# Side-chain swaps in a minibinder against CsoR

The starting design was an 81-residue minibinder, modelled with its first two helices and their connecting loop lying against a largely helical surface of the copper-sensing transcriptional repressor CsoR.

Target sequence: MKQNDPTATKRMSYLIGHLQANLKMLEGGRYCIDIIRQNQAVISALRKVNEIILRNHLDTCVTTAVRGKSEAERQRMFDEVLSVFREEEKDK

Starting binder sequence: SRRERILEPLERRIDRMRYLVFQVMYETDDEDEFEEIYKAYDKAAKKYDEVVENNGDEFEEVAELLDEAEELYEEYERRRQ

Predicted starting complex, target first:
Amino acid sequence: MKQNDPTATKRMSYLIGHLQANLKMLEGGRYCIDIIRQNQAVISALRKVNEIILRNHLDTCVTTAVRGKSEAERQRMFDEVLSVFREEEKDK
Amino acid sequence: SRRERILEPLERRIDRMRYLVFQVMYETDDEDEFEEIYKAYDKAAKKYDEVVENNGDEFEEVAELLDEAEELYEEYERRRQ
């Protein structure tokens, strides 16, 4: 069984709070560049959260591969990981 | 002299610290280091919101909480040199 990653969970909770503050700025008509800068900080921090989640998945994937999954199953797991990297590159 | 003149600089300091603390979240793998700075920022931000929402006058307390958060961030920055 995979336990929830308390680091990723806690960081996401903090990011929700940051976004709520950014929403209040938008609703209050604050200067648009200031709001965008705050959103950029959220984006950067969320990328770190994705990194944490992916690292935990890779740890699980390596353990599963060692336990003798079929070649097809191993390939699907690697393709899934690669698709995450390709999506990150596209967002750059 | 007016309330807005006092609150506006405090709001800018809150906004700056929010930006910086979430950059620290991106930059460091040291969870305790990040949590210390985040919690100091959060305490200042919550006090600021309380003062604004309740039309309060605890401006110096907000400034003191911001001083603490800013000092922790500056120590973090020095360690990154």

At the centre of the interface, binder Phe22 and Met25 on helix 1 rested on a patch formed by target Tyr14, Leu15 and Ala45. Binder Arg18, Tyr19 and Tyr26 extended the packing along that helix, while Phe34 and Tyr38 reached from helix 2 to target Tyr14. Around the rim, acidic binder residues formed salt bridges: Glu11 and Asp15 with target Arg30, Asp29 with target Lys48, Glu31 with target Arg11, and Glu35 with target Lys10.

All structures and binding effects described here were computed, and none was tested by experiment. Each mutant was built on and compared with the current lead, meaning the best design up to that point, initially the starting design.

## M25Q and E35V

M25Q with E35V gave a worse predicted binder. Binder Met25 had lain against target Arg11, Tyr14, Leu15 and Ala45, while binder Glu35 had paired with target Lys10 and hydrogen-bonded to Tyr14. The mutant could not be placed reliably on the target. Glutamine brings a polar amide to a mostly nonpolar patch and valine removes a charge, so either swap could have been responsible.

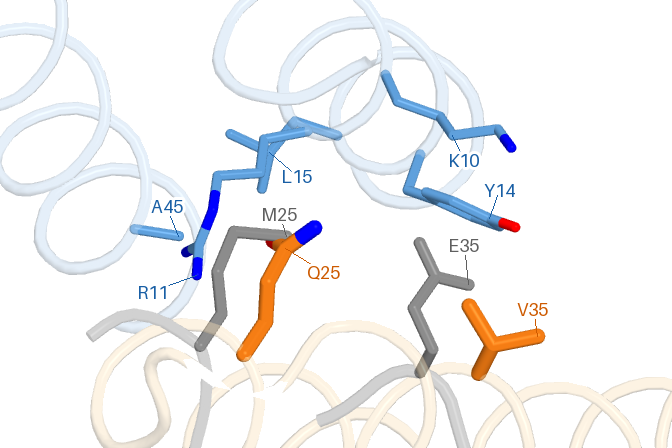
M25Q and E35V near target Lys10, Arg11, Tyr14, Leu15 and Ala45, with old side chains in gray, new ones in orange and target residues in blue. Each close-up shows one of several predicted models, with close polar atoms joined by dashes; the text counts only contacts that most of the models share.

## E11G and Y38W

After E11G and Y38W, the predicted affinity was lower. Binder Glu11 had formed a salt bridge with target Arg30, and binder Tyr38 had leaned on target Tyr14. The new contacts were uncertain. Glycine gives up the charge and tends to loosen a helix, and tryptophan needs more room than tyrosine, but their effects could not be separated.

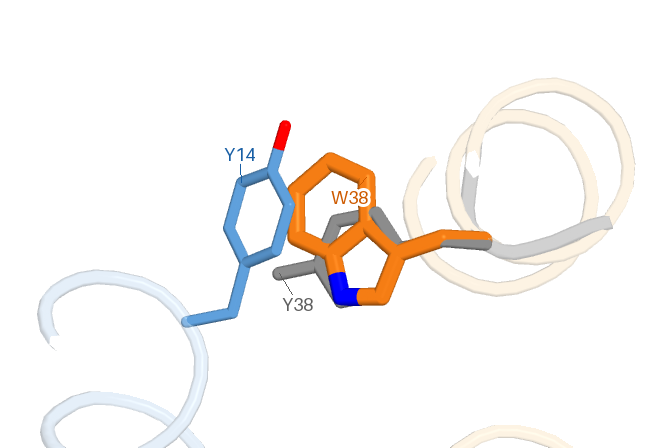
Y38W beside target Tyr14.

## R18S and E35V

For R18S with E35V, the predicted outcome was a large loss of affinity. The long side chain of binder Arg18 had stretched across target His18 and Ala21, a surface that serine is probably too short to cover. Valine again removed the acidic partner of target Lys10. No dependable bound structure emerged to support either explanation.

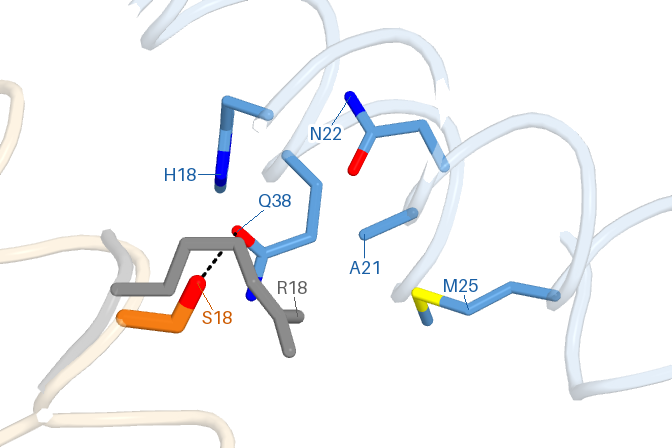
R18S with target His18, Ala21, Asn22 and Gln38.

## E31S and E35Y

In the models, E31S with E35Y seemed to hurt binding. The binder's glutamates had held helix 2 to target Arg11 and Lys10 through salt bridges, which neither serine nor tyrosine can replace. The mutant's position was unresolved, but weaker attraction to this basic stretch of the target was a plausible cause.

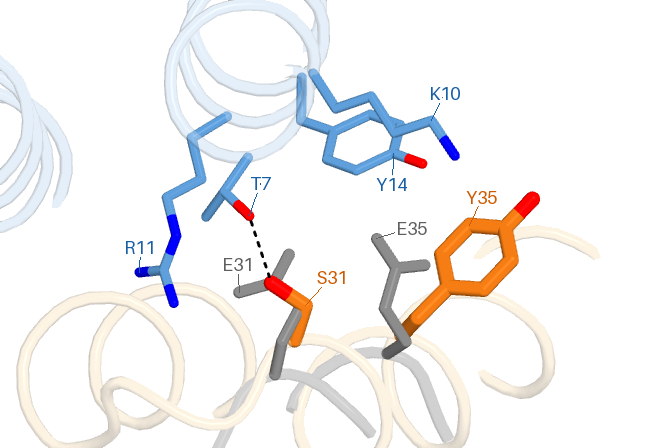
E31S and E35Y near target Thr7, Lys10, Arg11 and Tyr14.

## D49E

Introduced into this binder, D49E was a neutral change for predicted binding. Binder Asp49 had made no persistent contact, whereas the longer glutamate reached target Lys24 and formed a salt bridge. An ion pair at the edge of an interface competes with water, which may be why it added so little. The swap was not kept.

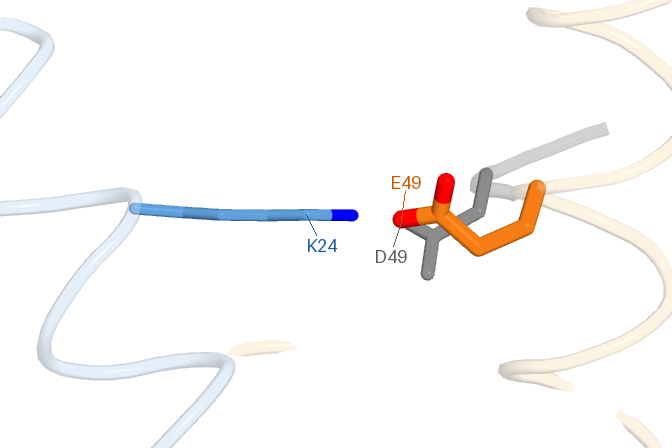
D49E beside target Lys24.

## F22Y and Y38F

F22Y with Y38F made a worse binder by prediction. Binder Phe22 had sat among target Tyr14, Leu15, His18 and Ala45, with binder Tyr38 also against target Tyr14. The swaps added a hydroxyl to the central ring and removed one from the ring on helix 2. A hydroxyl may be hard to accommodate at position 22, but without a trustworthy model of the complex, neither swap could be singled out.

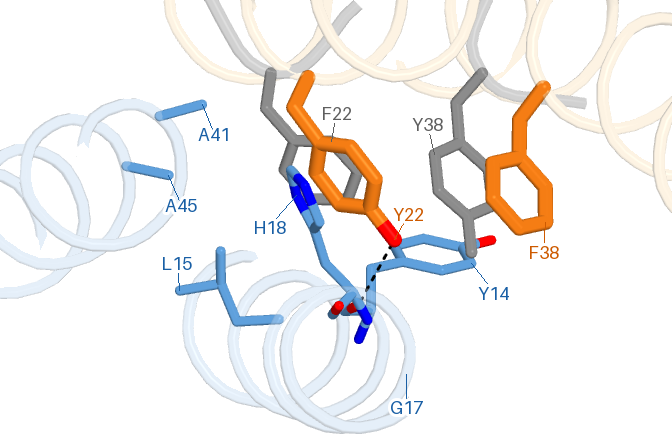
F22Y and Y38F among target Tyr14, Leu15, His18, Ala41 and Ala45.

## M25K

After M25K, the computed affinity was far lower. Binder Met25 had combined its central packing with a backbone hydrogen bond to target Arg11, and the lysine mutant found no well-defined binding position. As the only swap, M25K accounted for the loss. The likely reason was that it put a positive charge against nonpolar target Leu15 and Ala45, close to the already positive Arg11.

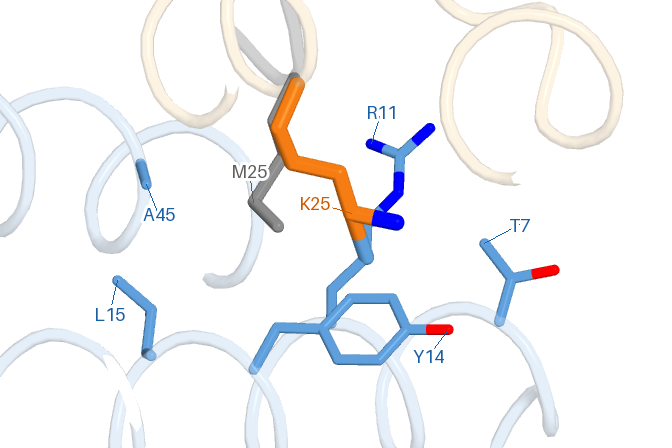
M25K with target Thr7, Arg11, Tyr14, Leu15 and Ala45.

## E11Q and M25R

The predicted result of E11Q with M25R was a steep loss of affinity. Glutamine neutralised binder Glu11, a partner of target Arg30, and arginine introduced a charge where binder Met25 had met target Leu15 and Ala45. The new arrangement could not be established. The resemblance to M25K made arginine the more obvious suspect, although E11Q may have contributed.

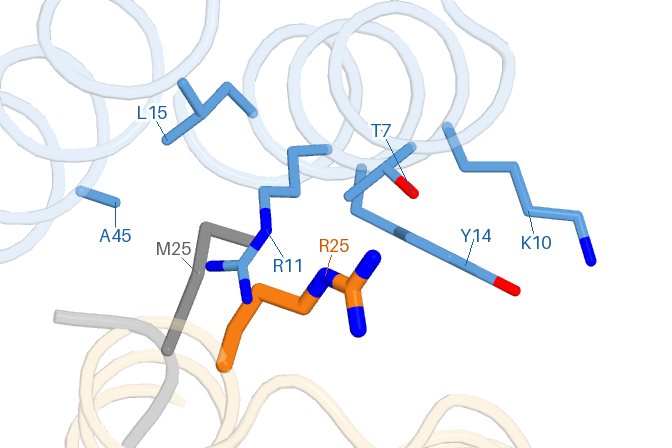
M25R near target Lys10, Arg11, Tyr14, Leu15 and Ala45.

## M25W and Y26H

M25W with Y26H appeared to weaken modelled binding. Tryptophan kept binder position 25 hydrophobic, but its rigid rings may not follow the surface around target Leu15 and Ala45 as methionine had. Histidine replaced binder Tyr26, which had rested on target Ser44. The complex was too uncertain to show what either new ring did, and the starting design remained the current lead.

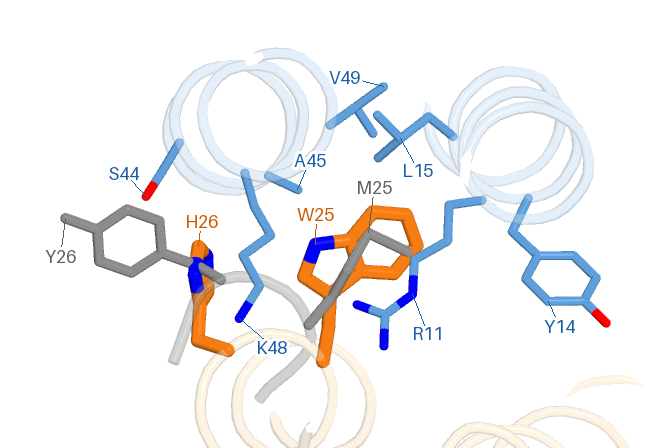
M25W and Y26H with target Arg11, Tyr14, Leu15, Ser44, Ala45 and Lys48.

## Y26V and F34L

Introduced together, Y26V and F34L were an improvement for predicted binding, and this mutant became the current lead. Binder Val26 touched target Ala45 as well as Ser44, and binder Leu34 touched target Arg11 as well as Tyr14. Each aliphatic side chain thus reached a neighbour that its larger aromatic predecessor had not.

Elsewhere, binder Thr28 gained a backbone hydrogen bond to target Arg11, binder Glu31 settled against target Thr7, and binder Asp49 paired with target Lys24. Binder Glu35 lost its hydrogen bond to target Tyr14. These scattered changes suggested that less bulk let the binder seat more closely, though the credit belonged to the swaps jointly.

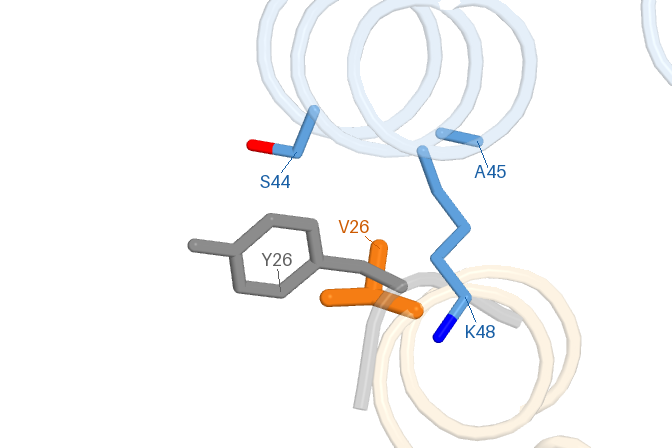
Y26V beside target Ser44, Ala45 and Lys48.

## F22M and Y38F

F22M with Y38F gave a far better predicted binder, and both swaps were carried into the current lead. Binder Met22 kept the contacts with target Leu15 and His18 but exchanged Tyr14 and Ala45 for Ala41 and Val42. Binder Phe38 stayed against target Tyr14, as the tyrosine had.

Y38F had earlier fared worse alongside F22Y, which hinted that a slimmer, flexible side chain at position 22 made the difference. The two mutants had different parents, however, and neither swap was tried alone.

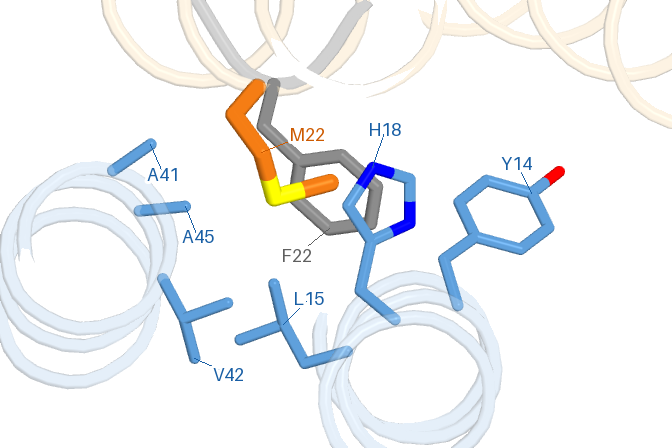
F22M among target Tyr14, Leu15, His18, Ala41, Val42 and Ala45.

## E35D and F38I

After E35D and F38I, the expected affinity was about the same, and the current lead stood. Binder Asp35 preserved the salt bridge to target Lys10, and binder Ile38 still met target Tyr14. Packing was lost between binder Leu34 and target Tyr14, and between binder Tyr41 and target His18. At least in combination, a shorter acid and a non-aromatic hydrophobic residue appeared adequate here.

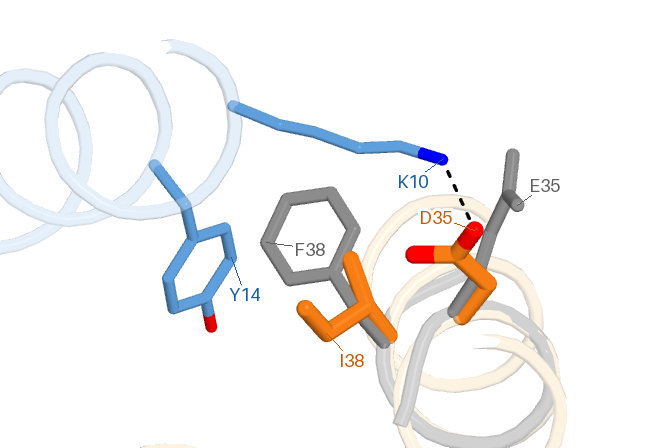
E35D and F38I with target Lys10 and Tyr14.

## V26Q and E31R

For V26Q with E31R, the prediction was a large loss of affinity. In the current lead, binder Val26 had rested on target Ser44 and Ala45, and binder Glu31 had touched target Thr7 and paired with Arg11.

The mutant was modelled in a different position. Binder Gln26 lay against target Leu82 and hydrogen-bonded to Arg86. Binder Arg31 met target Val66 and Phe78 and formed a salt bridge with Glu71, but came near the like charge of Arg74. Reversing the charge opposite target Arg11 and making position 26 polar may have disfavoured the original site, and the new contacts did not compensate.

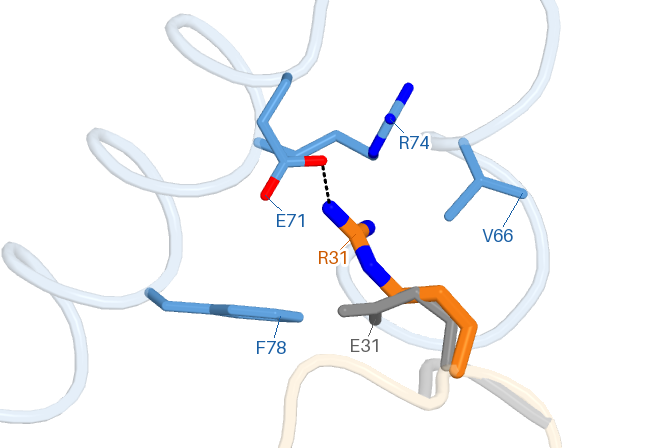
E31R near target Val66, Glu71, Arg74 and Phe78, with the old binder laid onto the new pose.

## M25W and Y41I

In the models, M25W with Y41I seemed to hurt binding badly. Binder Trp25 retained the backbone hydrogen bond to target Arg11 and lay against Arg11 and Tyr14, but gave up methionine's contacts with Leu15 and Ala45. Binder Ile41 made no lasting contact where tyrosine had reached target His18.

Binder Met22 also lost target Val42, and binder Leu34 lost target Arg11 and Tyr14, although binder Glu35 gained packing against target Lys10. The bulky indole may have propped the interface open, but it was never tested without a second swap.

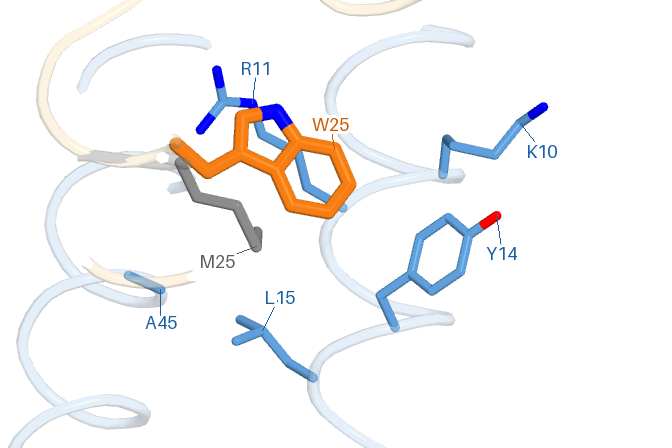
M25W with target Lys10, Arg11, Tyr14, Leu15 and Ala45.

## E31Q and E35V

Introduced into the current lead, E31Q and E35V were a major setback for predicted binding. They removed the binder charges that had paired with target Arg11 and Lys10, and no reliable complex resulted. Glutamine is close to glutamate in shape, and E35D had been tolerated, so lost charge was a reasonable explanation. Valine's modest helix propensity may also have mattered.

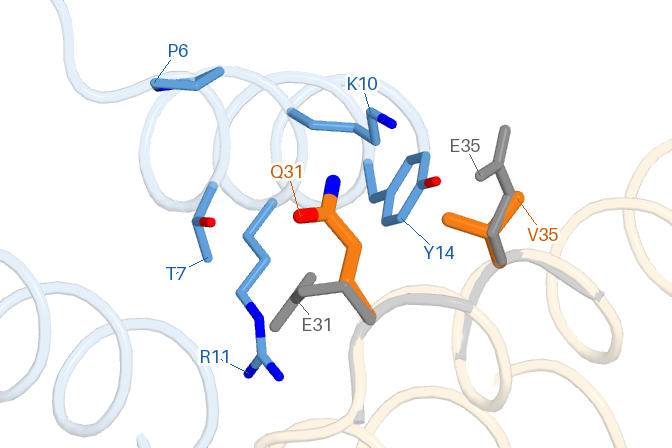
E31Q and E35V near target Thr7, Lys10, Arg11 and Tyr14, with the mutant laid onto the earlier design's pose.

## M25R and D29F

M25R with D29F produced a far worse predicted binder. Arginine again placed a charge where binder Met25 had covered target Tyr14, Leu15 and Ala45, while phenylalanine removed the loop acid that had paired with target Lys48. The mutant's placement was unclear, and the cost of D29F could not be separated from that of M25R.

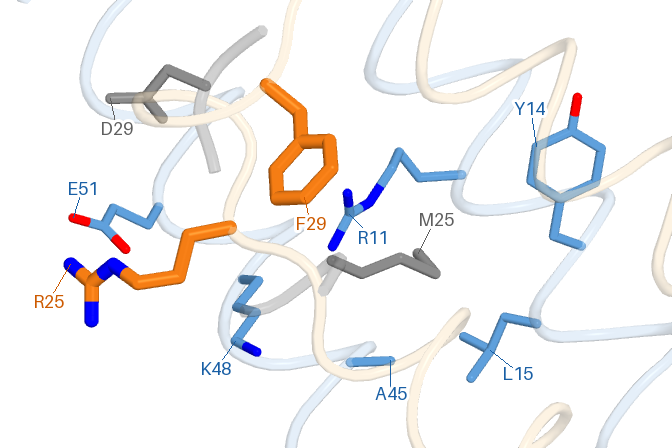
M25R and D29F with target Arg11, Tyr14, Leu15, Ala45 and Lys48.

## E31K and L34R

After E31K and L34R, the predicted affinity was much lower. Binder Glu31 had formed a salt bridge with target Arg11, and binder Leu34 had nestled against target Arg11 and Tyr14. Both swaps put positive charges opposite that arginine. Repulsion was a likely cause, though the modelling gave no convincing structure in which to see it.

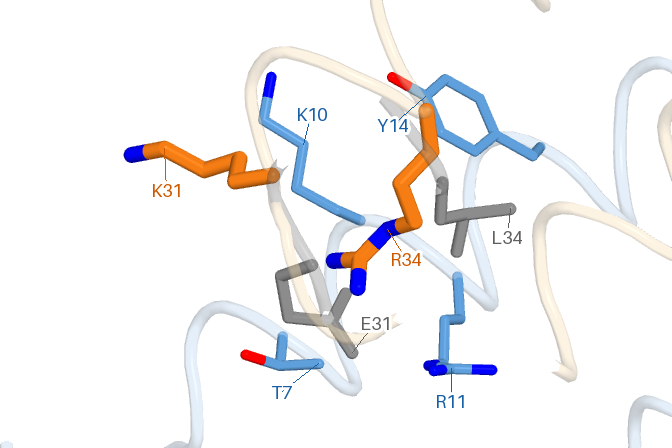
E31K and L34R near target Thr7, Lys10, Arg11 and Tyr14.

## M22A

For M22A, the predicted outcome was a gain of affinity, and the mutant became the current lead. Binder Ala22 touched only target Ala41, giving up methionine's contacts with Leu15, His18 and Val42. Binder Val21 now met target His18 as binder Tyr41 left it, and binder Arg18 gained a hydrogen bond to target Asn22.

The alanine's own contacts did not explain the gain. Its small size may have let helix 1 approach more closely, and its strong helix propensity may have helped.

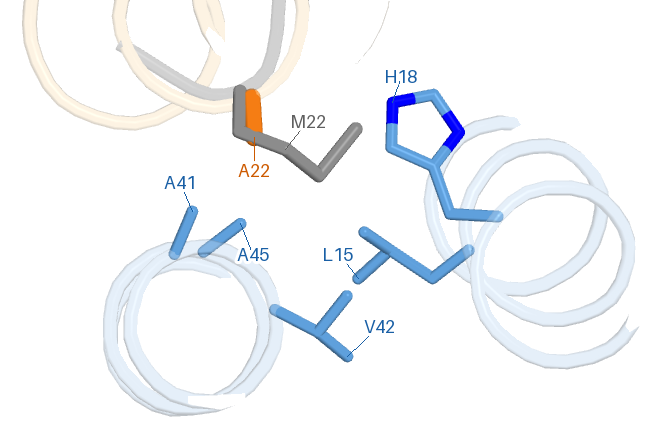
M22A among target Leu15, His18, Ala41, Val42 and Ala45.

## The final design: F22A, Y26V, F34L and Y38F

The M22A mutant was the best design overall. It had a confidently modelled interface and was predicted to bind far better than the start.

Final binder sequence: SRRERILEPLERRIDRMRYLVAQVMVETDDEDELEEIFKAYDKAAKKYDEVVENNGDEFEEVAELLDEAEELYEEYERRRQ

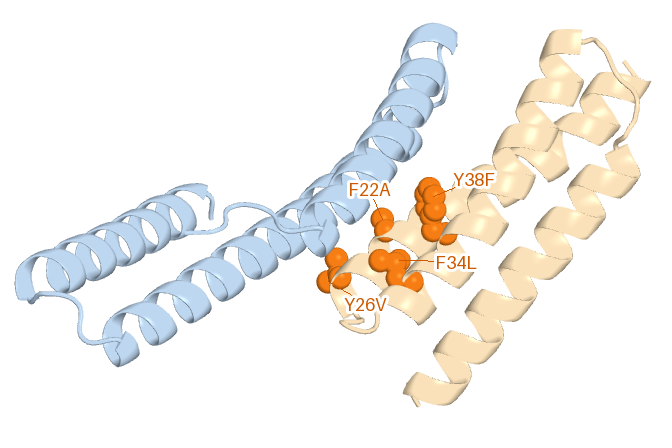
The whole final complex, with the target in pale blue, the binder in pale orange and side chains that differ from the start as orange spheres.

## What the predictions favoured against CsoR

At the centre, the predictions favoured a flexible, nonpolar methionine at binder position 25, against target Tyr14, Leu15 and Ala45. Every mutant with a polar, charged or bulkier residue there fared worse, although only lysine was tested alone. Around it, they favoured modest hydrophobic side chains: alanine at 22, and valine at 26 together with leucine at 34, in place of aromatic rings. Binder position 38 suited a hydrophobic partner for target Tyr14, with phenylalanine retained and isoleucine tolerated alongside E35D.

At the rim, they favoured acids at binder positions 31 and 35, facing target Arg11 and Lys10. The best design also kept binder Glu11 and Asp15 opposite target Arg30, binder Asp29 opposite target Lys48, binder Arg18 across target His18 and Ala21, and binder Tyr19 against target Arg37 and Ala41, though none of these was varied alone. The changes to avoid, on these predictions, were positive charge near target Arg11, removal of the rim acids, and extra bulk at the centre of helix 1.